# Nanobody interface changes against Pseudomonas YgiN

The starting design is a 113-residue nanobody that sits across helices and strands of the Pseudomonas quinol monooxygenase YgiN. All structures and outcomes here are computed, and none is measured in a laboratory.

Target, possibly one domain of the protein: MFDQTVTQLALIRSRRGRSDELGAQLSTLLQPAHAAPGCLHCAVQRDAGDADLWLVHAVWSSRDALMSYLGSPQAQVFSVIIDNCSARELELRTLEGTFAAQEAAQRCAA

Starting nanobody: DVQLQASGGGSVQAGGSLRLSCVASQNVSRFSLVGWYRQVPGSQRERVALILEGVPQYAGSVEGRFTISRDNAKNSIYLQMNNLKPEDSAVYYCRALPGEFYWGQGTQVTVSS

In silico complex, binder last:
Amino acid sequence: MFDQTVTQLALIRSRRGRSDELGAQLSTLLQPAHAAPGCLHCAVQRDAGDADLWLVHAVWSSRDALMSYLGSPQAQVFSVIIDNCSARELELRTLEGTFAAQEAAQRCAA
Amino acid sequence: DVQLQASGGGSVQAGGSLRLSCVASQNVSRFSLVGWYRQVPGSQRERVALILEGVPQYAGSVEGRFTISRDNAKNSIYLQMNNLKPEDSAVYYCRALPGEFYWGQGTQVTVSS
């Protein structure tokens, strides 16, 4: 059986007036997730047309890598953020398919 | 809207067990996060146990003693609480997402020495 990249998308809606706080706390997830085994990319972005809606995007080299991360202490910080910011809505999707990162496409020397 | 009814609380001696139930008005398999929280009067509500994308998470104070589970056929979320201690006494609430944040009335657990 061949492993497949998986993408976890989290759509999180803040309460009115709490969007910047939610975004700042979600952004604290980036470095620990990026350091986790199998994380290929992660990002925290706000919807351009809806200031209360945030997207957390994480790409994992395999489903096993994602599930190991979800069972780790680092993933519990996500749940704490959802609680502390009183997020109104949360939707998670796990997507399968090919992911192509630009990491090998070359970075010019700065 | 999602409605959640928590039940199964009661009084028990320390070392005893209780099983809490939470019945949802909609199919629980659609929720990305389901869980149990508790609150002692005058304190902040604390996370007890939750399932995030099928992976359970537990507060350190209950790990090894409590087990969260979900039964999609019964639209129910459970918390099996074993080896209960007086500090586990609280009102227990269930929660599910996606959906509007709403705590409901909860169910009281009282553990006596």
């Amino acid at each position: 059986m061949f492993d497949q990249t998986v993408t976890q998308l989290a759509l999180i809606r803040s309460r009115r007036g709490r969007s910047d706080e939610l975004g700042a706390q979600l952004s604290t997830l980036l470095q620990p997730a990026h350091a986790a085994p199998g994380c290929l990319h992660c990002a925290v972005q706000r919807d351009a047309g809806d200031a209360d809606l945030w997207l957390v995007h994480a790409v994992w080299s395999s489903r096993d890598a994602l599930m190991s991360y979800l069972g780790s202490p680092q993933a519990q910080v996500f749940s704490v953020i959802i609680d502390n910011c009183s997020a109104r809505e949360l939707e998670l999707r796990t997507l399968e398919g090919t992911f192509a990162a630009q990491e090998a496409a070359q970075r010019c020397a700065a | 809207d999602v409605q959640l009814q928590a039940s199964g609380g009661g009084s028990v001696q320390a070392g005893g067990s209780l099983r809490l139930s939470c019945v949802a008005s909609q199919n629980v398999s659609r929720f990305s996060l389901v869980g149990w929280y508790r609150q002692v009067p005058g304190s902040q509500r604390e996370r007890v146990a939750l399932i995030l994308e099928g992976v359970p998470q537990y507060a350190g104070s209950v790990e090894g003693r409590f087990t969260i589970s979900r039964d999609n056929a019964k639209n129910s979320i459970y918390l099996q609480m074993n080896n209960l201690k007086p500090e586990d006494s609280a009102v227990y609430y269930c929660r599910a997402l996606p959906g509007e944040f709403y705590w409901g009335q909860g169910t009281q657990v009282t553990v006596s020495s």

Numbering is sequential along each chain and follows no antibody scheme. The binder's CDR1 lies against target strand residues L90 and L92, while CDR2 reaches L92 and helical M67, L70, Q76, F78 and S79. CDR3 meets target D83 and L90, and framework Y37 and R47 hydrogen-bond to target D83 and Q76, respectively.

## Mutant 1: Q57L + R95K + L97I

Binder Q57 lies against target Q76 and hydrogen-bonds to S79, binder R95 forms a salt bridge with target D83, and binder L97 touches target L90. The mutant ranks lower than the start. Its placement is too uncertain to assign contacts, although leucine cannot reproduce the glutamine's side-chain hydrogen bond.

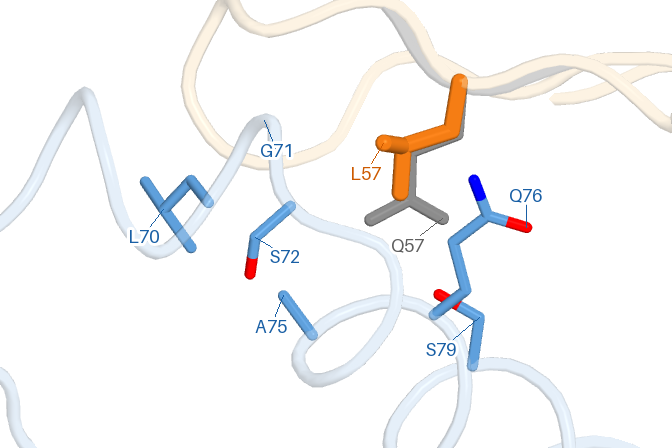
Q57L, overlaid on the earlier pose near target Q76 and S79, with the old side chain gray, the new one orange and target residues blue. Each close-up shows one of several predicted models, with close polar atoms joined by dashes; only those that persist from model to model count as bonds in the text.

## Mutant 2: L50M + F101W

Binder L50 only grazes target S79, as binder F101 does target A87 and R88. Predicted binding is essentially unchanged, so the start is retained. M50 now rests on target S79, while W101 meets target I82 and hydrogen-bonds to the A87 backbone. These added contacts bring no evident benefit.

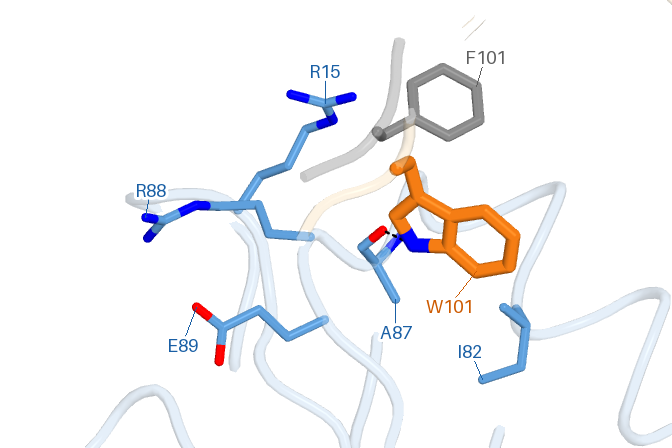
F101W near target I82, A87 and R88.

## Mutant 3: E53L + Q57L

In CDR2, E53 rests on target L92 and Q57 contacts target Q76 and S79. Replacing both is expected to reduce affinity, and the start again stays. No reliable pose emerges. Q57L is shared with mutant 1, making it a suspect, though it is not tested alone.

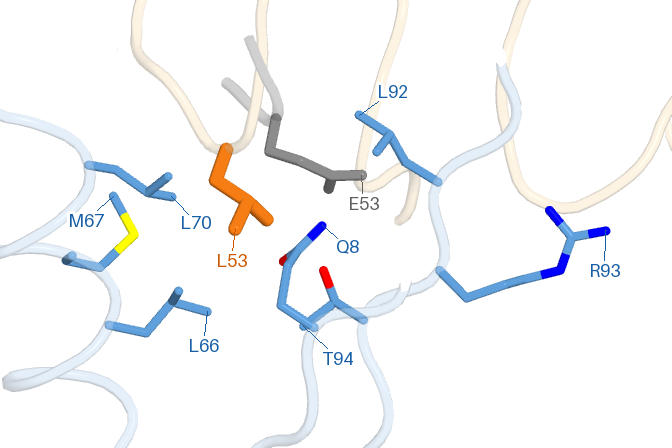
E53L near target Q8, L70 and L92.

## Mutant 4: G54E + P98D + G99R

Binder G54 has no consistent contact, while P98 skims target L90 and G99 skims target R88 and E89. This mutant ranks higher and becomes the best design so far.

R99 forms a backbone-to-backbone hydrogen bond with target L90 and a salt bridge with E91. Pairing with this acidic strand plausibly drives the gain, since E54 only brushes target M67 and D98 makes no lasting contact. Binder F101 gains contact with target L90 and binder L33 loses it, while S32 gives up a hydrogen bond to the target L92 backbone.

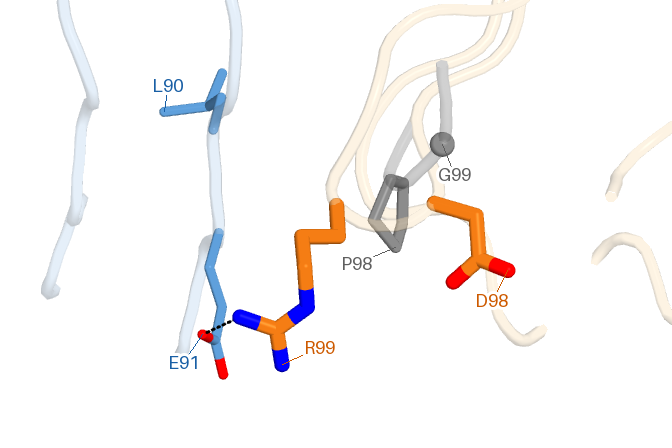
G99R and P98D near target L90 and E91, with the old binder overlaid on the new pose.

## Mutant 5: L33I + Q57W

Binder L33 now lightly touches target I82. Binder Q57 lies against target Q76 and hydrogen-bonds to S79 and the L70 backbone. Predicted binding is weaker, and mutant 4 remains ahead. I33 settles against target I82, but W57 keeps only the Q76 contact, and binder Y37 loses packing with target D83. The lost hydrogen bonds may outweigh the added nonpolar contact.

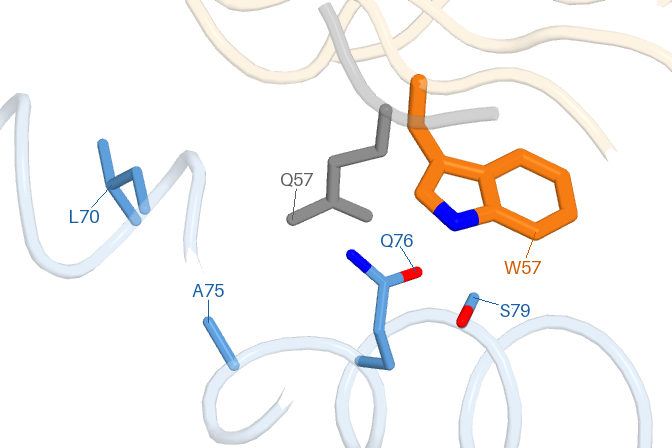
Q57W near target L70, Q76 and S79.

## Mutant 6: S32L + L97R

Binder S32 and L97 rest on target L92 and L90, respectively. The mutant ranks far lower and is dropped. With no dependable pose, the cause is uncertain: leucine may be too large at position 32, and arginine would bring a charge to a hydrophobic surface.

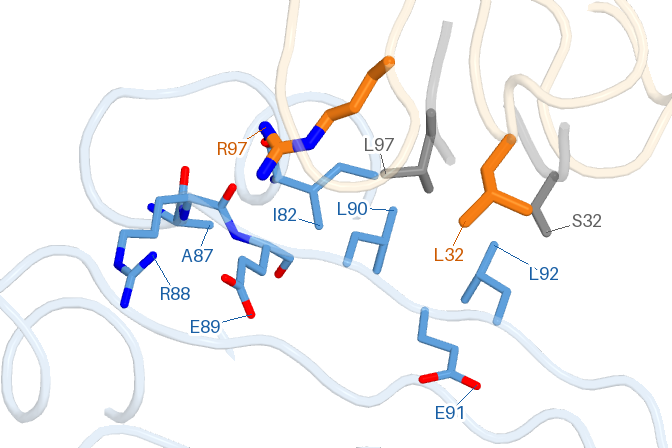
L97R and S32L near target L90 and L92.

## Mutant 7: E53L + L97I

Binder E53 makes only glancing contact with target Q8, L70, L92 and T94, and binder L97 sits on target L90. The pair is expected to enhance affinity, and both changes are carried forward.

L53 packs against target Q8, L70 and L92, a largely nonpolar site that probably suits leucine better than a carboxylate. I97 keeps the target L90 contact, and F101 gains target E89. Both changes appeared earlier alongside Q57L, which adds suspicion to that change, although the background differs.

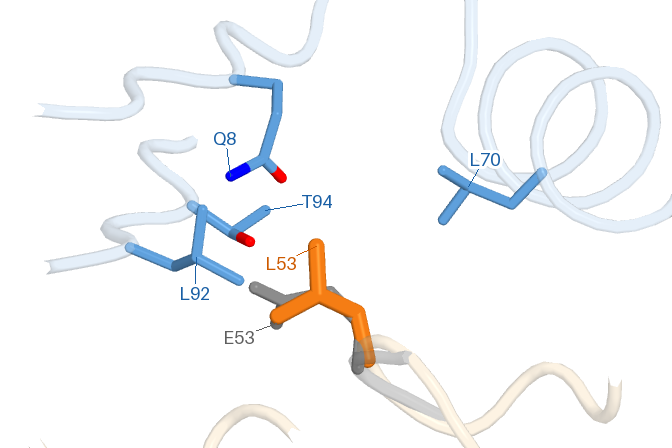
E53L near target Q8, L70, L92 and T94.

## Mutant 8: R95L + E100L

In CDR3, R95 forms a salt bridge with target D83, while E100 has no stable partner. Predicted binding is stronger, making this the best design so far.

L95 meets target I82, as do binder L33 and Y37, and L100 lies along target E89. Covering I82 and removing a negative charge near E89 may more than repay the lost salt bridge. Binder Y37 loses packing with target D83, and Q57 trades its target Q76 and S79 contacts for a hydrogen bond to the A75 backbone.

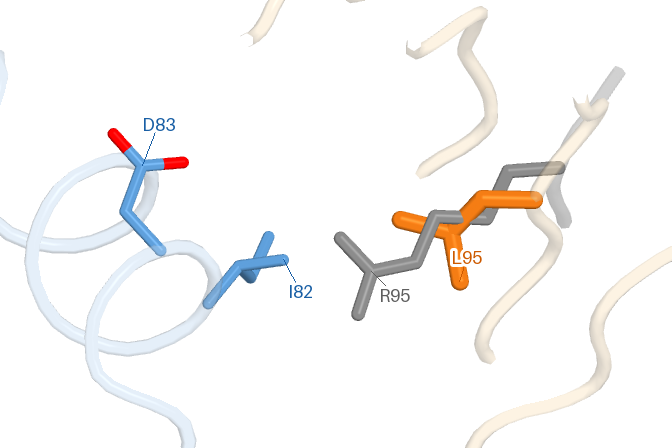
R95L near target I82 and D83.

## Mutant 9: S32N + Q57L + L95R

Binder S32 touches target L92, binder Q57 hydrogen-bonds to the target L70 and A75 backbones, and binder L95 rests on target I82. A large reduction in affinity is expected, so mutant 8 stands.

N32 keeps target L92 and hydrogen-bonds to the L90 backbone, R95 regains target D83, and L57 lies against target G71 and Q76. However, the hydrogen bonds at 57 disappear, binder L33 and Y37 leave target I82, and E54 loses a salt bridge with target R63. The new polar contacts apparently cannot compensate.

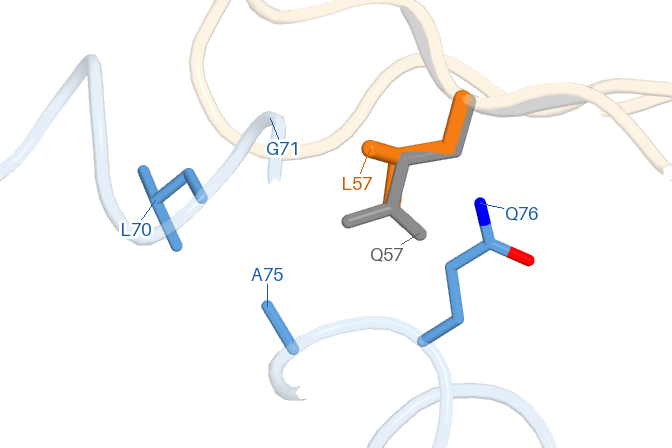
Q57L near target L70, G71, A75 and Q76.

## Mutant 10: L53E + I97L + L100E

These changes restore starting residues where binder L53 contacts target Q8 and L70, I97 contacts target I82 and L90, and L100 contacts target E89. The mutant ranks lower, and the reversions are discarded.

E53 lies against target L70 and L92, L97 retains only target L90, and E100 brings a like charge close to target E89. Binder R99 shifts its salt bridge from target E89 to E91, and E54 loses target R63. Charge repulsion and poorer coverage of I82 are plausible causes.

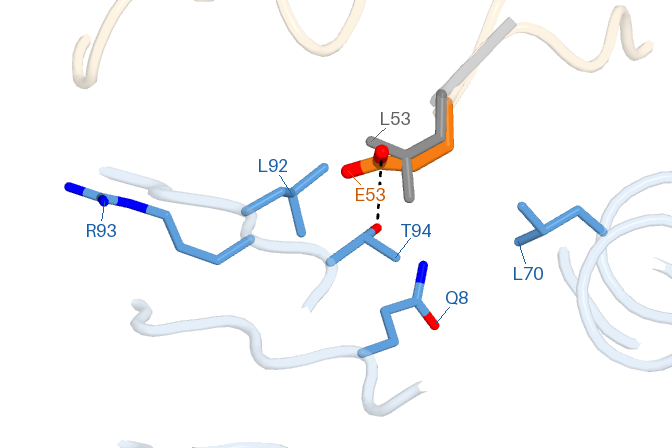
L53E near target Q8, L70 and L92.

## Mutant 11: S32T + L33I + V55L

Binder S32 touches target L92, L33 touches target I82, and V55 touches target M67 and L70. Predicted binding is stronger, and all three changes enter the best design so far.

T32 and L55 keep the same partners, while I33 spans target I82, L90 and L92. These conservative changes may fill the hydrophobic surface more closely, though L33I also occurs in the lower-ranked mutant 5 and cannot take sole credit. Binder L52 gains target L92, and at target D83, Y37 regains packing and R47 forms a salt bridge. Binder L95 leaves target I82, and Q57 loses its bond to target A75.

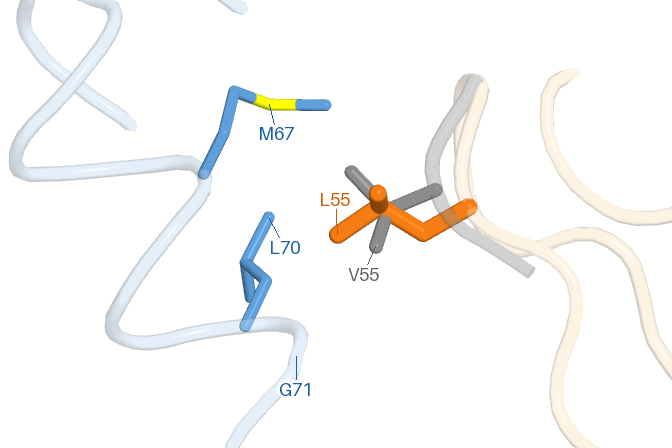
V55L near target M67, L70 and G71.

## Mutant 12: Q57K + I97S + L100Q

Binder Q57 now only brushes target L70, Q76 and S79, whereas I97 packs against target I82 and L90, and L100 against target E89. The combination is expected to reduce affinity and is not kept. K57 hydrogen-bonds to the target L70 and A75 backbones, but S97 and Q100 make only faint contact with the target. Lost CDR3 packing probably outweighs the new bonds.

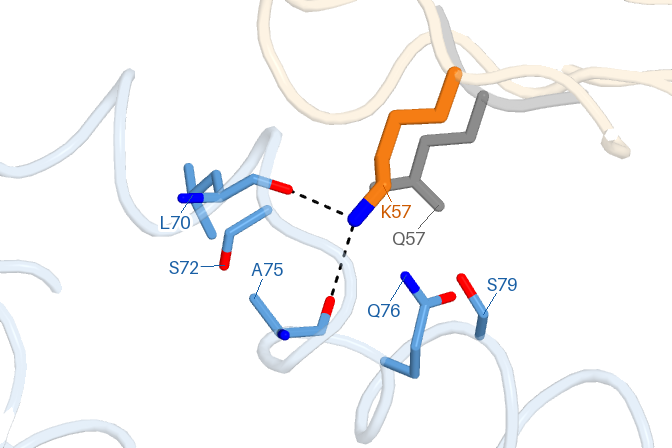
Q57K near target L70, A75, Q76 and S79.

## Mutant 13: T32L + I33L + L100Q

Binder T32 rests on target L92, I33 spans target I82, L90 and L92, and L100 lies along target E89. Predicted binding is much weaker, leaving mutant 11 in place.

L32 still touches target L92 and Q100 hydrogen-bonds to target E89, but L33 keeps only target I82. Binder Y37, L53 and R99 also lose packing, while L95 and F101 gain some. Every mutant with leucine or asparagine at 32 falls steeply, suggesting limited room there, although other changes always accompany them.

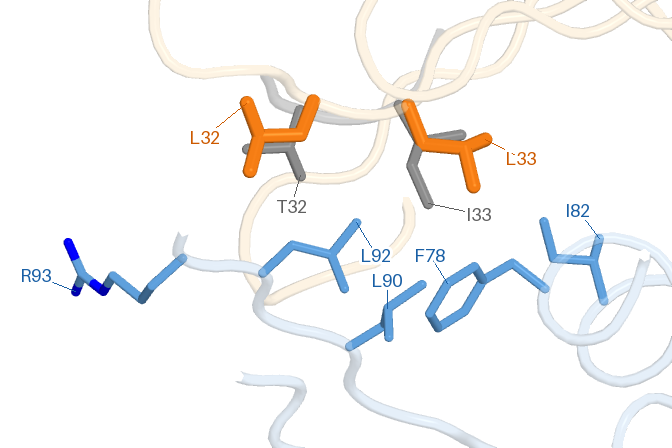
I33L and T32L near target I82, L90 and L92.

## Mutant 14: L50Q + L52W + F101Y

Binder L50 contacts target S79, L52 contacts target L70, F78 and L92, and F101 covers target I82 and R88 through L90. This mutant ranks far lower and is set aside.

Y101 keeps the same partners, Q50 scarcely reaches target S79, and W52 exchanges target F78 for Q8. Binder L53 gains contacts, but I33 loses target I82 and L90, and Y37 loses its hydrogen bond to target D83. The bulky tryptophan may displace its neighbors from the hydrophobic center.

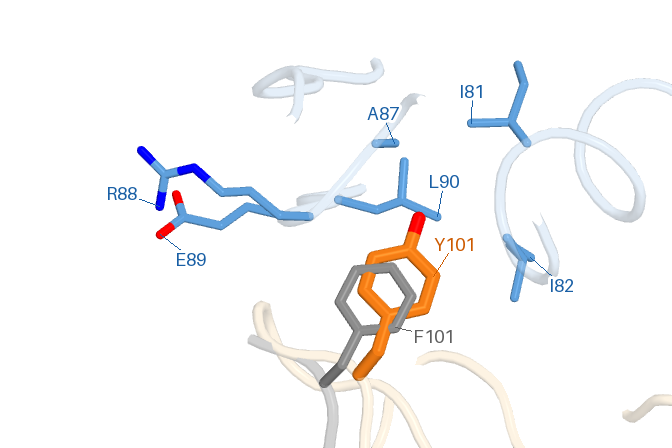
F101Y near target I82, R88, E89 and L90.

## Mutant 15: L53S + E54Y

Binder L53 rests on target L92, and E54 forms a salt bridge with target R63. Affinity is expected to fall, so neither change is adopted. S53 hydrogen-bonds to target Q8, Y54 lies against target M67, and Q57 gains a bond to target Q76. These contacts seem a poor exchange for the leucine's packing and the charge pair.

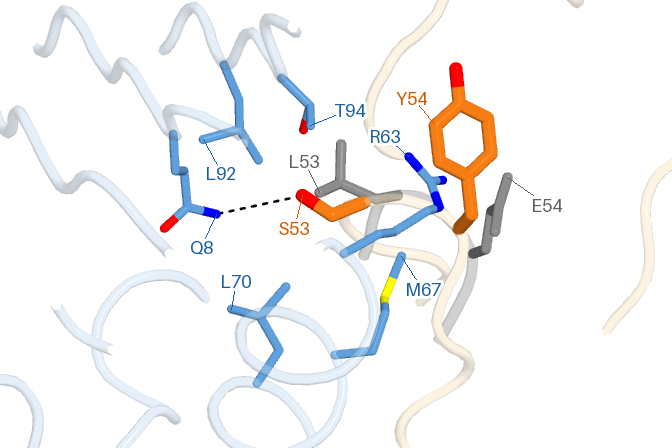
L53S and E54Y near target Q8, R63, M67 and L92.

## Mutant 16: L50F + L55A

Binder L50 touches target S79, and L55 touches target M67 and L70. The mutant ranks lower and is not kept. F50 additionally reaches target I82, but A55 retains only target L70, and binder L52 loses target L92. Binder L53 picks up target M67 and Q57 bonds to the target A75 backbone. Alanine may leave a gap, or phenylalanine may shift the loop.

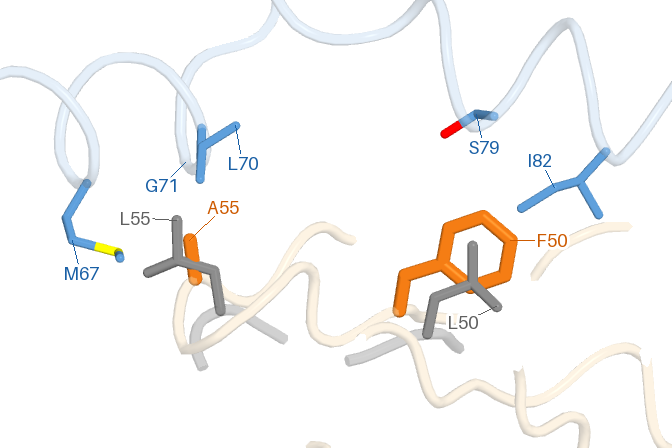
L55A and L50F near target M67, L70, S79 and I82.

## Final design

Mutant 11 is the overall best, ranking far higher than the start with a confidently predicted interface. It carries S32T + L33I + E53L + G54E + V55L + R95L + L97I + P98D + G99R + E100L.

Final sequence: DVQLQASGGGSVQAGGSLRLSCVASQNVSRFTIVGWYRQVPGSQRERVALILLELPQYAGSVEGRFTISRDNAKNSIYLQMNNLKPEDSAVYYCLAIDRLFYWGQGTQVTVSS

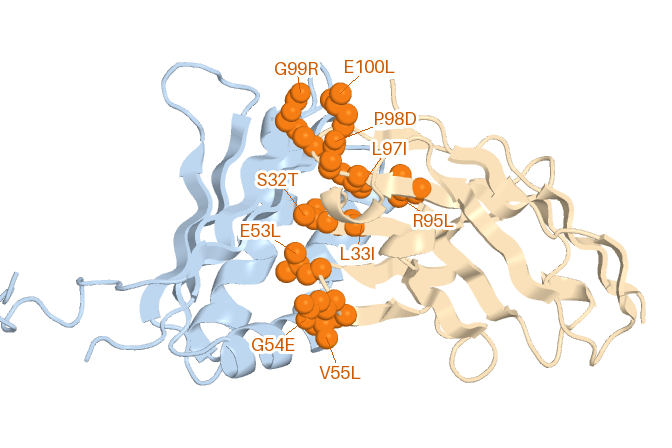
The final complex, with the target pale blue, the binder pale orange and side chains that differ from the start as orange spheres.

## What the target wants from a binder

Because changes come in groups, preferences at individual positions are inferences. The predictions favor close aliphatic packing on target M67, L70, F78, I82, L90 and L92, supplied by binder isoleucines at 33 and 97 and leucines at 52, 53 and 55. A small residue such as threonine suits binder position 32, with leucine at 50 and phenylalanine at 101 completing the cover.

Around this center, the predictions favor complementary polar groups: binder R99 along target E89 to E91, E54 opposite target R63, and Y37 and R47 at target D83. Leucines at 95 and 100 are preferred as a pair to the original charged residues. Glutamine remains the safest choice at 57, despite little final contact.

The predictions disfavor leucine or asparagine at binder position 32, tryptophan at 52, polar residues at 53 or 97, alanine at 55, and an acid facing target E89. Mutants that gain hydrogen bonds while losing hydrophobic packing repeatedly rank lower.